Antibody variants against an FeS cluster biogenesis protein

A helical glutamate, flanked by a glutamine on either side, stands out in this site on an FeS cluster biogenesis domain-containing protein from Carnobacteriaceae. The binder is an antibody Fv. Nothing here comes from an assay: all structures and effects on binding are a model's predictions.

Target sequence: MFLTLTDTAIERLKKIQEQHSGQIALYYNRITGGYACGIVGTFSLKLLTSPSEELNDTIDSTIGKIAVQKERLNDLSENVVLDYKKSKNSLILRSDAGLINDDVTVLDNDNNKLF

Starting Fv: VH: QVQLVQSGAEVKKPGASVKVSCKAFGYNFTDYNIHWVRQAPGQGLEWVGWILLRRGRTNYAQKFQGRVTMTRDTSISTAYMELSRLRSDDTAVYYCARSYNLLTLFDIWGQGTMVTVSS VL: DIQMTQSPSSVSASVGDRVTIACRASESIFFYLNWYQQRPGKAPQLLIYAADSLASGVPSRFSGSGSGTDFTLTINSLQPEDFATYYCQQSLNEDHTFGGGTKLEIK

Co-folded model of the target and the binder:
């Protein structure tokens, strides 16, 4: 598996890291209790600042190794792209099979939204 | 050629302050962070803190909170570390090192600046 | 704080020997571990990042391994230029703590 970060995505993440420290991870954020039972999560980015038992595997990327959840590797294709669309102010995650998430959030270590 | 060049050795008395400079050559200064690491004679490496060069945000090791100030002047591609209320156990070589913006690894180091604190 | 413990503190070896240096973290740091080489009188230089990835220009006789809390640096077939002090460093959190170092001396 490989995660490509476009130049615009890299620039956007640098700006976020000007205010918040942490190592970039690809994190499947479960949403529970928000709507009905059966709502599944979606992929976000997480800035890690402390040990995490959930993030227990890696993938290669444009910026080196990125931590991932081993149980979520089957939800990802061989090639995944993170892009930033300035016109929408949105991070976008795509796979070989199509769009995964058109509004990728960035979370801190405690899952508070940073972007 | 990519390099970091530091200011010369300093001799200080206890209670004084020292300001060490670190000038970058051969790359876009604000695309990286600068870390400061010190090494007392015959001792290991000790991380002091970092500065993000674009906005000047800093983070200091707990041991140095309240005594260290890191700044930069982007117009001359230079970072600074000032350590105040010096004591004899601050005697060390002080290194600046750059860190790639999205990962923390120190790929380029300055030559070091010896700071001697003696009565 | 995450504490980094290196062992041994020093080792004597001959050119051509295989040497293994250990680094242990007080808590899991996953793969966020770097190794640096410091030759006498010189600044440290990056050797290995992300536990097992060689920095640019580093000879293949160097290798890193481990994850979680236990890491090793291995030098196969020591060369004269390899006699130096080696430091591990955790890069997971903001403190970026170093191990105490391992001095590799010629026998």
């Amino acid at each position: 598996m490989f995660l490509t970060l476009t130049d615009t995505a890299i620039e956007r993440l640098k700006k976020i890291q000007e205010q918040h420290s942490g190592q970039i991870a690809l994190y499947y954020n479960r949403i529970t209790g928000g709507y009905a039972c059966g709502i599944v999560g979606t992929f976000s980015l997480k800035l890690l600042t402390s040990p995490s038992e959930e993030l227990n595997d890696t993938i290669d990327s444009t910026i080196g190794k990125i931590a991932v959840q081993k149980e979520r590797l089957n939800d990802l294709s061989e090639n995944v792209v993170l892009d930033y669309k300035k016109s929408k102010n949105s991070l976008i995650l795509r796979s070989d099979a199509g769009l995964i998430n058109d509004d990728v959030t960035v979370l801190d270590n405690d899952n508070n939204k940073l972007f | 050629q990519v390099q970091l060049v530091q200011s010369g050795a300093e001799v200080k008395k206890p209670g004084a302050s020292v300001k060490v400079s670190c000038k970058a050559f051969g790359y876009n200064f604000t695309d990286y962070n600068i870390h400061w690491v010190r090494q007392a004679p015959g001792q290991g490496l000790e991380w002091v803190g970092w500065i993000l060069l674009r906005r000047g945000r800093t983070n200091y090791a707990q041991k140095f909170q309240g005594r260290v100030t890191m700044t930069r002047d982007t117009s001359i591609s230079t970072a600074y570390m000032e350590l105040s209320r010096l004591r004899s156990d601050d005697t060390a070589v002080y290194y600046c090192a750059r860190s790639y913006n999205l990962l923390t690894l120190f790929d380029i180091w300055g030559q070091g600046t010896m700071v001697t604190v003696s009565s | 704080d995450i504490q980094m413990t290196q062992s041994p503190s020093s080792v004597s070896a001959s050119v051509g020997d295989r040497v293994t240096i250990a680094c242990r973290a007080s808590e899991s740091i996953f793969f966020y571990l770097n190794w640096y080489q410091q030759r006498p009188g010189k600044a440290p230089q990056l050797l290995i990042y992300a536990a097992d990835s060689l920095a640019s220009g580093v000879p293949s006789r160097f290798s890193g391994s481990g994850s979680g809390t236990d890491f090793t640096l291995t030098i196969n077939s020591l060369q004269p230029e390899d006699f130096a002090t080696y430091y591990c460093q955790q890069s997971l959190n903001e403190d970026h703590t170093f191990g105490g170092g391992t001095k590799l001396e010629i026998k």

Numbering runs sequentially along each chain, not by an antibody scheme. Binder residues are marked heavy or light. Each design is built on the best one so far, called the template, and compared with it.

Q: Is the predicted effect of heavy R54Y on affinity positive, negative, or null?

A: Negative. Heavy Arg54, in CDR-H2, lies against that helical glutamate, target Glu18, and forms a salt bridge with it. Tyrosine cannot supply the charge, which probably explains the loss, though its placement is too uncertain to describe.

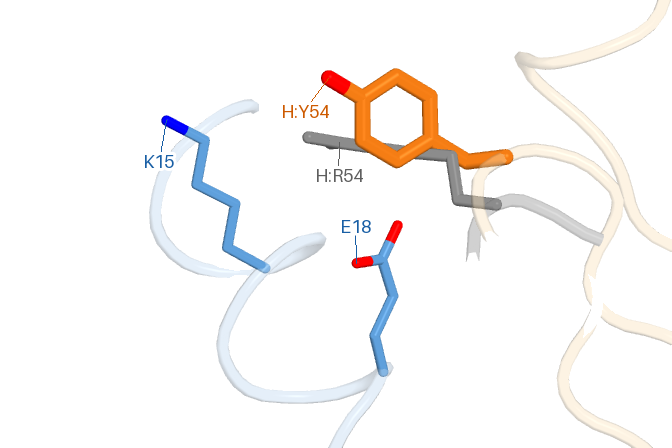
Heavy R54Y, with the old side chain gray, the new one orange, and target Lys15 and Glu18 blue. These views use one predicted model apiece and draw its polar contacts as dashes; the text counts only contacts that most of the models share.

Q: Does light F30H retain, exceed, or fall short of the template's predicted binding?

A: It falls short. Light Phe30, in CDR-L1, covers target Leu55, Asn56, Asp57, Thr58 and Ala67. The smaller, more polar histidine may cover this patch less well, but the model yields no reliable pose to check.

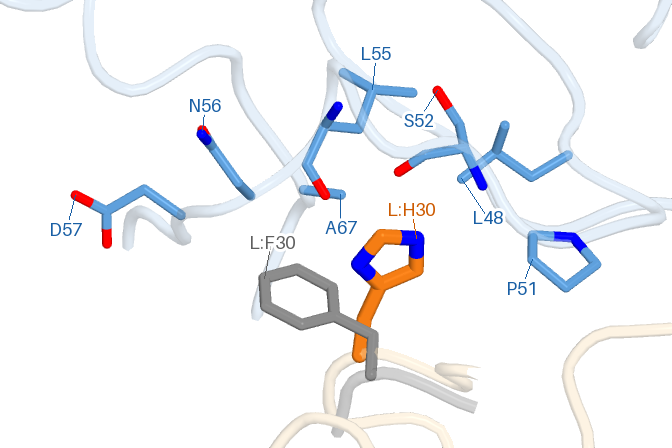
Light F30H, shown with target Leu55, Asn56, Asp57 and Ala67.

Q: How's modelled binding affected by heavy N101L with light N93T?

A: Positively, and both edits enter the template. In CDR-H3, heavy Leu101 rests against target Lys14 as the asparagine did, perhaps better matching the lysine's hydrocarbon stem. Light position 93, in CDR-L3, only grazes target Thr49 either way, while light Tyr32 gains contact with target Leu48. Neither edit can be credited alone.

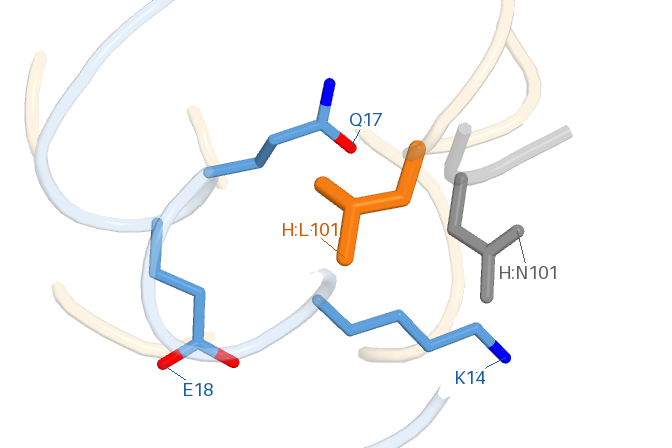
Heavy N101L with target Lys14, Gln17 and Glu18.

Q: Is the computed effect of heavy L102S plus light F30N positive, negative, or null?

A: Strongly negative. Heavy Leu102, in CDR-H3, nestles against target Leu13, Gln17 and Ile63, whereas serine hardly reaches the surface. Light Asn30 trades the ring's packing for a hydrogen bond to the backbone of target Ser52. Target Lys65 gains a hydrogen bond from light Ser53 but loses light Phe31 and Ala50. Removing two hydrophobic anchors is the likely cost.

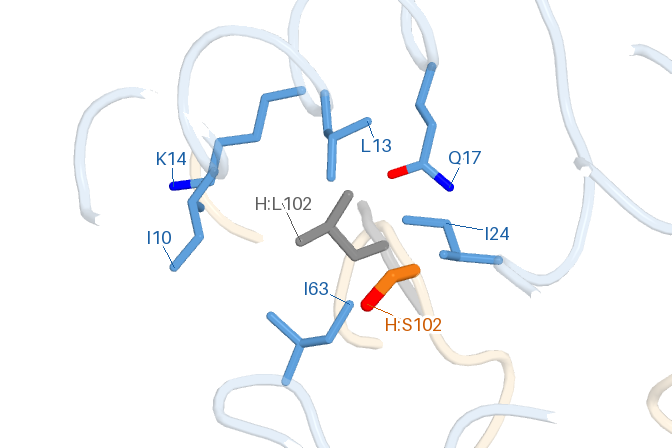
Heavy L102S with target Leu13, Gln17, Ile24 and Ile63.

Q: Is light S91Y expected to match, exceed, or fall short of the template's binding?

A: To exceed it, so the edit is kept. This CDR-L3 position retains its backbone hydrogen bond to target Gln23, and the new ring also lies against that glutamine, plausibly burying more surface.

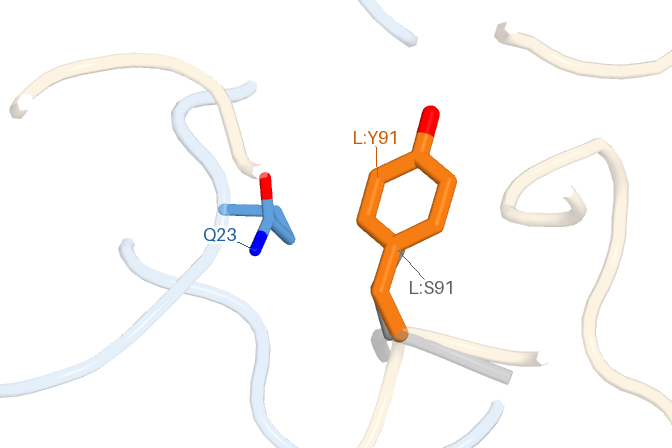
Light S91Y with target Gln23.

Q: How do heavy D31Q and L102T affect predicted binding?

A: Negatively. In CDR-H1, heavy Asp31's salt bridge to target Lys14 gives way to glancing contact. Heavy Thr102 holds on to target Gln17 but no longer packs against Leu13, Lys14, Ile24 or Ile63. Heavy Arg57 and light Tyr32 lose contacts too. Either edit could be responsible.

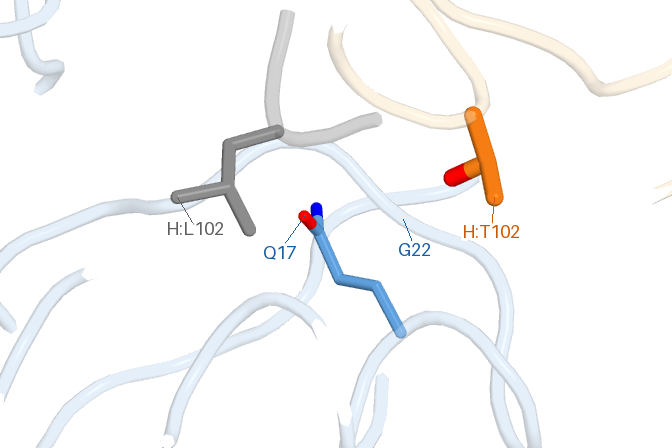
Heavy L102T, the old binder overlaid on the new pose, with target Gln17 and Gly22.

Q: Do heavy L52Y and light S53K have a positive, negative, or null effect on predicted affinity?

A: Essentially null, so the template stands. Heavy Tyr52, in CDR-H2, reaches target Gln17 as well as the Glu18 that leucine touches. Light Lys53, in CDR-L2, settles against target Lys65, which serine only brushes, and heavy Arg57 meets target His20. The neighbouring lysines' repulsion might offset the added packing.

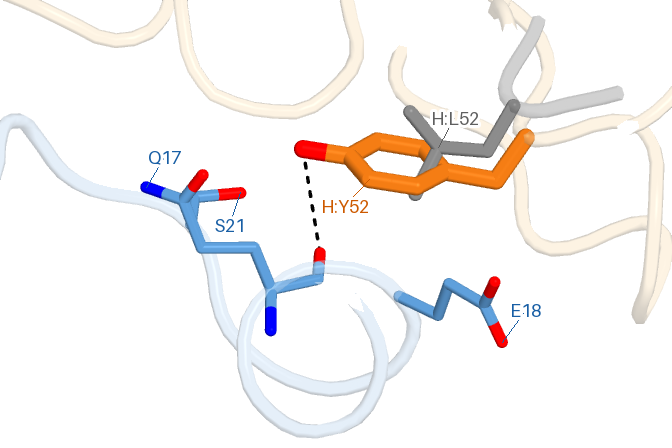
Heavy L52Y with target Gln17, Glu18 and Ser21.

Q: Does the design with heavy D31Y and L103W retain, exceed, or fall short of the template's modelled binding?

A: It falls short. Heavy Tyr31 skims target Lys14 without the salt bridge. In CDR-H3, heavy Leu103 sits against target Ile63 and Gly64, but tryptophan finds no stable contact, possibly because of its bulk. Heavy Arg55 also comes off target Glu18. The two edits' shares cannot be separated.

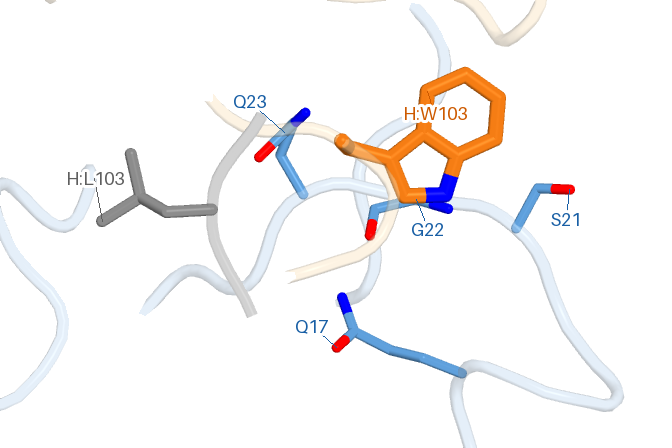
Heavy L103W, the old binder overlaid on the new pose, with target Gln17, Ser21, Gly22 and Gln23.

Q: How's computed binding affected by heavy N33T with R55E?

A: Positively, and both carry forward. Heavy position 33, in CDR-H1, has no lasting target contact before or after. In CDR-H2, heavy Glu55 puts a like charge near target Glu18, where arginine had packed, and light Leu92 loses target Thr49. These contacts do not explain the gain.

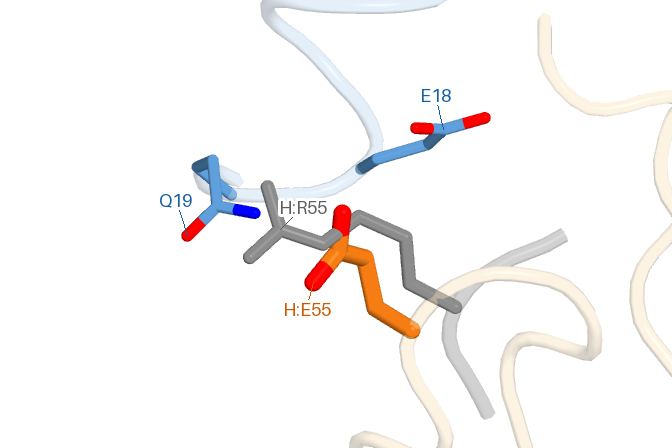
Heavy R55E with target Glu18 and Gln19.

Q: Is heavy Y100D positive, negative, or null for predicted affinity?

A: Positive, and it joins the template. The CDR-H3 tyrosine packs against target Lys14 and hydrogen-bonds to it, while aspartate scarcely touches it. Heavy Asp31 loses its salt bridge, and heavy Leu103 leaves target Ile63. Longer-range attraction to the lysine is conceivable, but the contacts offer no explanation.

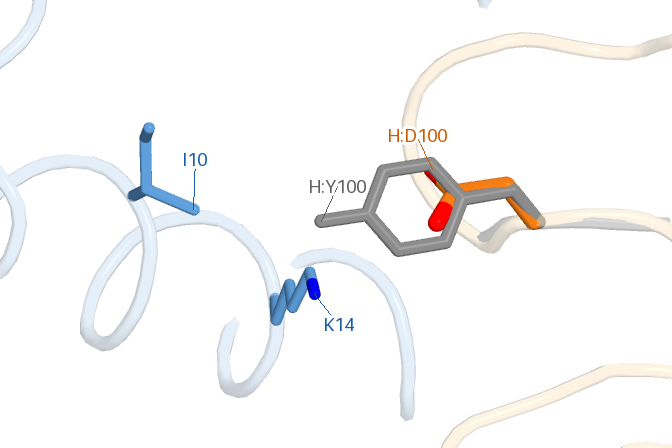
Heavy Y100D with target Ile10 and Lys14.

Q: Does light T93H keep, surpass, or fall below the template's expected binding?

A: It roughly keeps it, and is not adopted. Threonine grazes target Thr49, whereas histidine leans on target Ser50. Light Ser28 and Leu92 pick up target Pro51 and Leu48, respectively, apparently to little benefit.

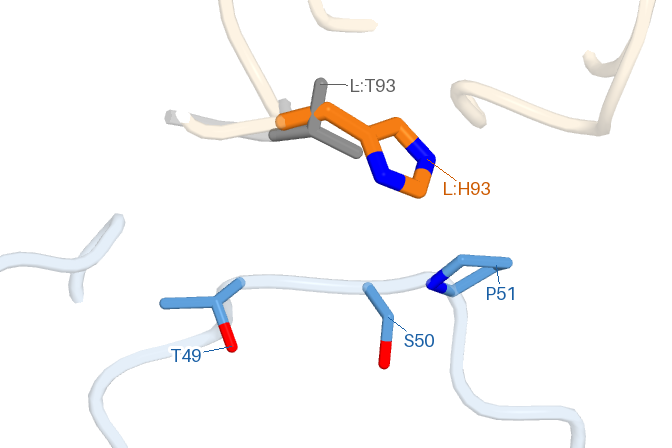
Light T93H with target Thr49, Ser50 and Pro51.

Q: How's predicted binding affected by light F30W?

A: Very negatively. Tryptophan still covers target Asn56, Asp57 and Ala67, exchanging Thr58 for Leu55. Target Ile63 passes from heavy Leu102 to heavy Leu103, and heavy Glu55 and light Ser28 gain contacts. The larger ring may shift the whole fit, though the size of the loss is not evident from these changes.

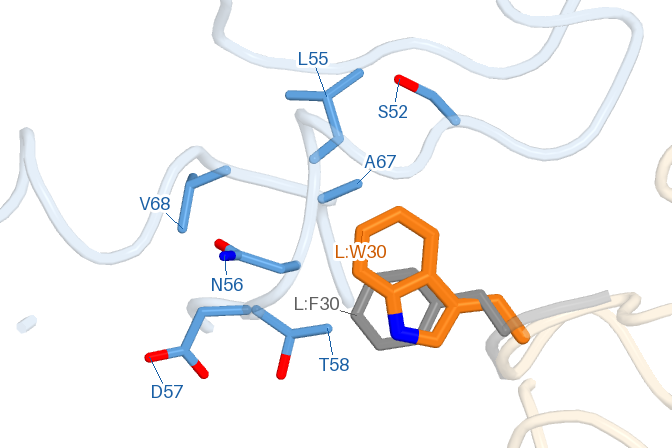
Light F30W with target Leu55, Asn56, Asp57, Thr58 and Ala67.

Q: Is the modelled effect of heavy E55Y plus light D52Y positive, negative, or null?

A: Negative. Heavy Tyr55 stays against target Glu18 without the like charge. In CDR-L2, however, light Tyr52 forfeits the salt bridge to target Lys65, which also loses its backbone hydrogen bond with light Ala50. Heavy Leu102 slips off target Ile63. These losses may outweigh any relief from repulsion.

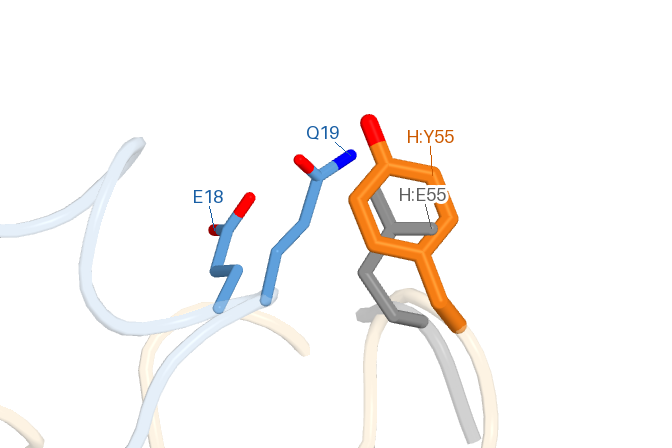
Heavy E55Y with target Glu18 and Gln19.

Q: Does light E27V retain, exceed, or fall short of the template's computed binding?

A: It about retains it, and the template is unchanged. Either side chain at this CDR-L1 position only brushes target Pro51, suggesting a peripheral role.

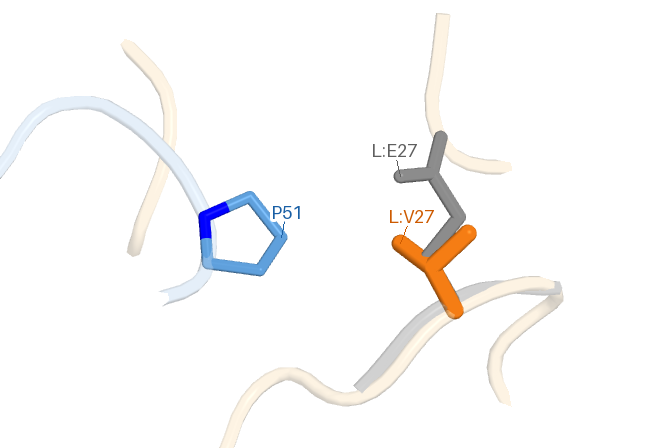
Light E27V with target Pro51.

Q: How do light F30Y and Y91H affect expected binding?

A: Negatively, by a wide margin. Light Tyr30 leaves the phenylalanine's patch to lie against target Ser52 and hydrogen-bond to the backbone there and at Leu55. Light His91 keeps the backbone bond to target Gln23 but swaps packing for another hydrogen bond. Despite gains elsewhere, heavy Leu102 loses target Gln17 and Ile63, and heavy Arg57 loses target Ser21. Polar bonds seem a poor replacement for the packing, though neither edit is isolated.

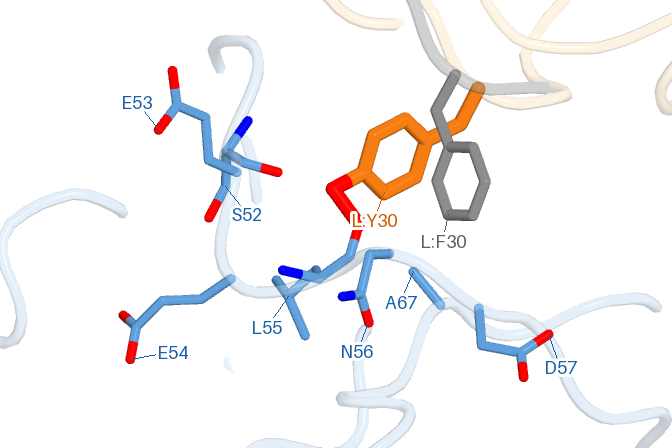
Light F30Y with target Ser52, Leu55, Asn56, Asp57 and Ala67.

The best design overall carries heavy N33T, R55E, Y100D and N101L with light S91Y and N93T. Its predicted binding is far better than the starting Fv's, and its interface is modelled with confidence.

Its sequence: VH: QVQLVQSGAEVKKPGASVKVSCKAFGYNFTDYTIHWVRQAPGQGLEWVGWILLREGRTNYAQKFQGRVTMTRDTSISTAYMELSRLRSDDTAVYYCARSDLLLTLFDIWGQGTMVTVSS VL: DIQMTQSPSSVSASVGDRVTIACRASESIFFYLNWYQQRPGKAPQLLIYAADSLASGVPSRFSGSGSGTDFTLTINSLQPEDFATYYCQQYLTEDHTFGGGTKLEIK

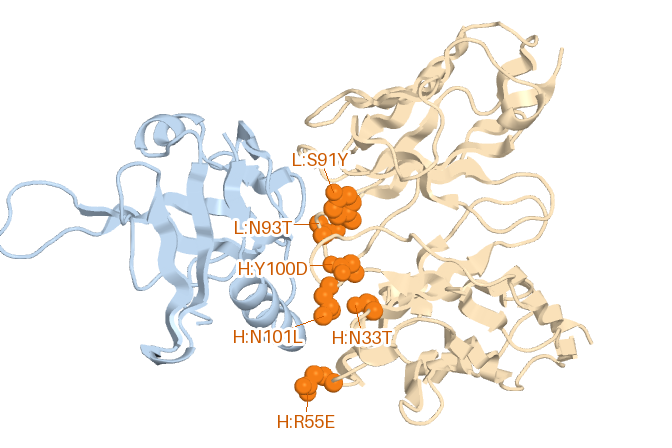
The whole final complex, target pale blue and binder pale orange, with side chains that differ from the start as orange spheres.

Q: What does this target want from a binder?

A: The predictions favor well-fitted hydrophobic packing: phenylalanine at light 30 over target Asn56, Asp57, Thr58 and Ala67, leucine at heavy 102 against target Leu13 and Ile63, and tyrosine at light 91 on target Gln23. They also favor salt bridges from heavy Arg54 to target Glu18 and from light Asp52 to target Lys65, with heavy Asp100 and Leu101 near target Lys14. The support for heavy Leu101, heavy Leu102 and light Asp52 comes only from paired edits.

They disfavor larger or more polar residues at light 30, small polar ones at heavy 102, and tyrosine in place of those salt bridges. Extra contacts alone do not reliably improve predicted binding.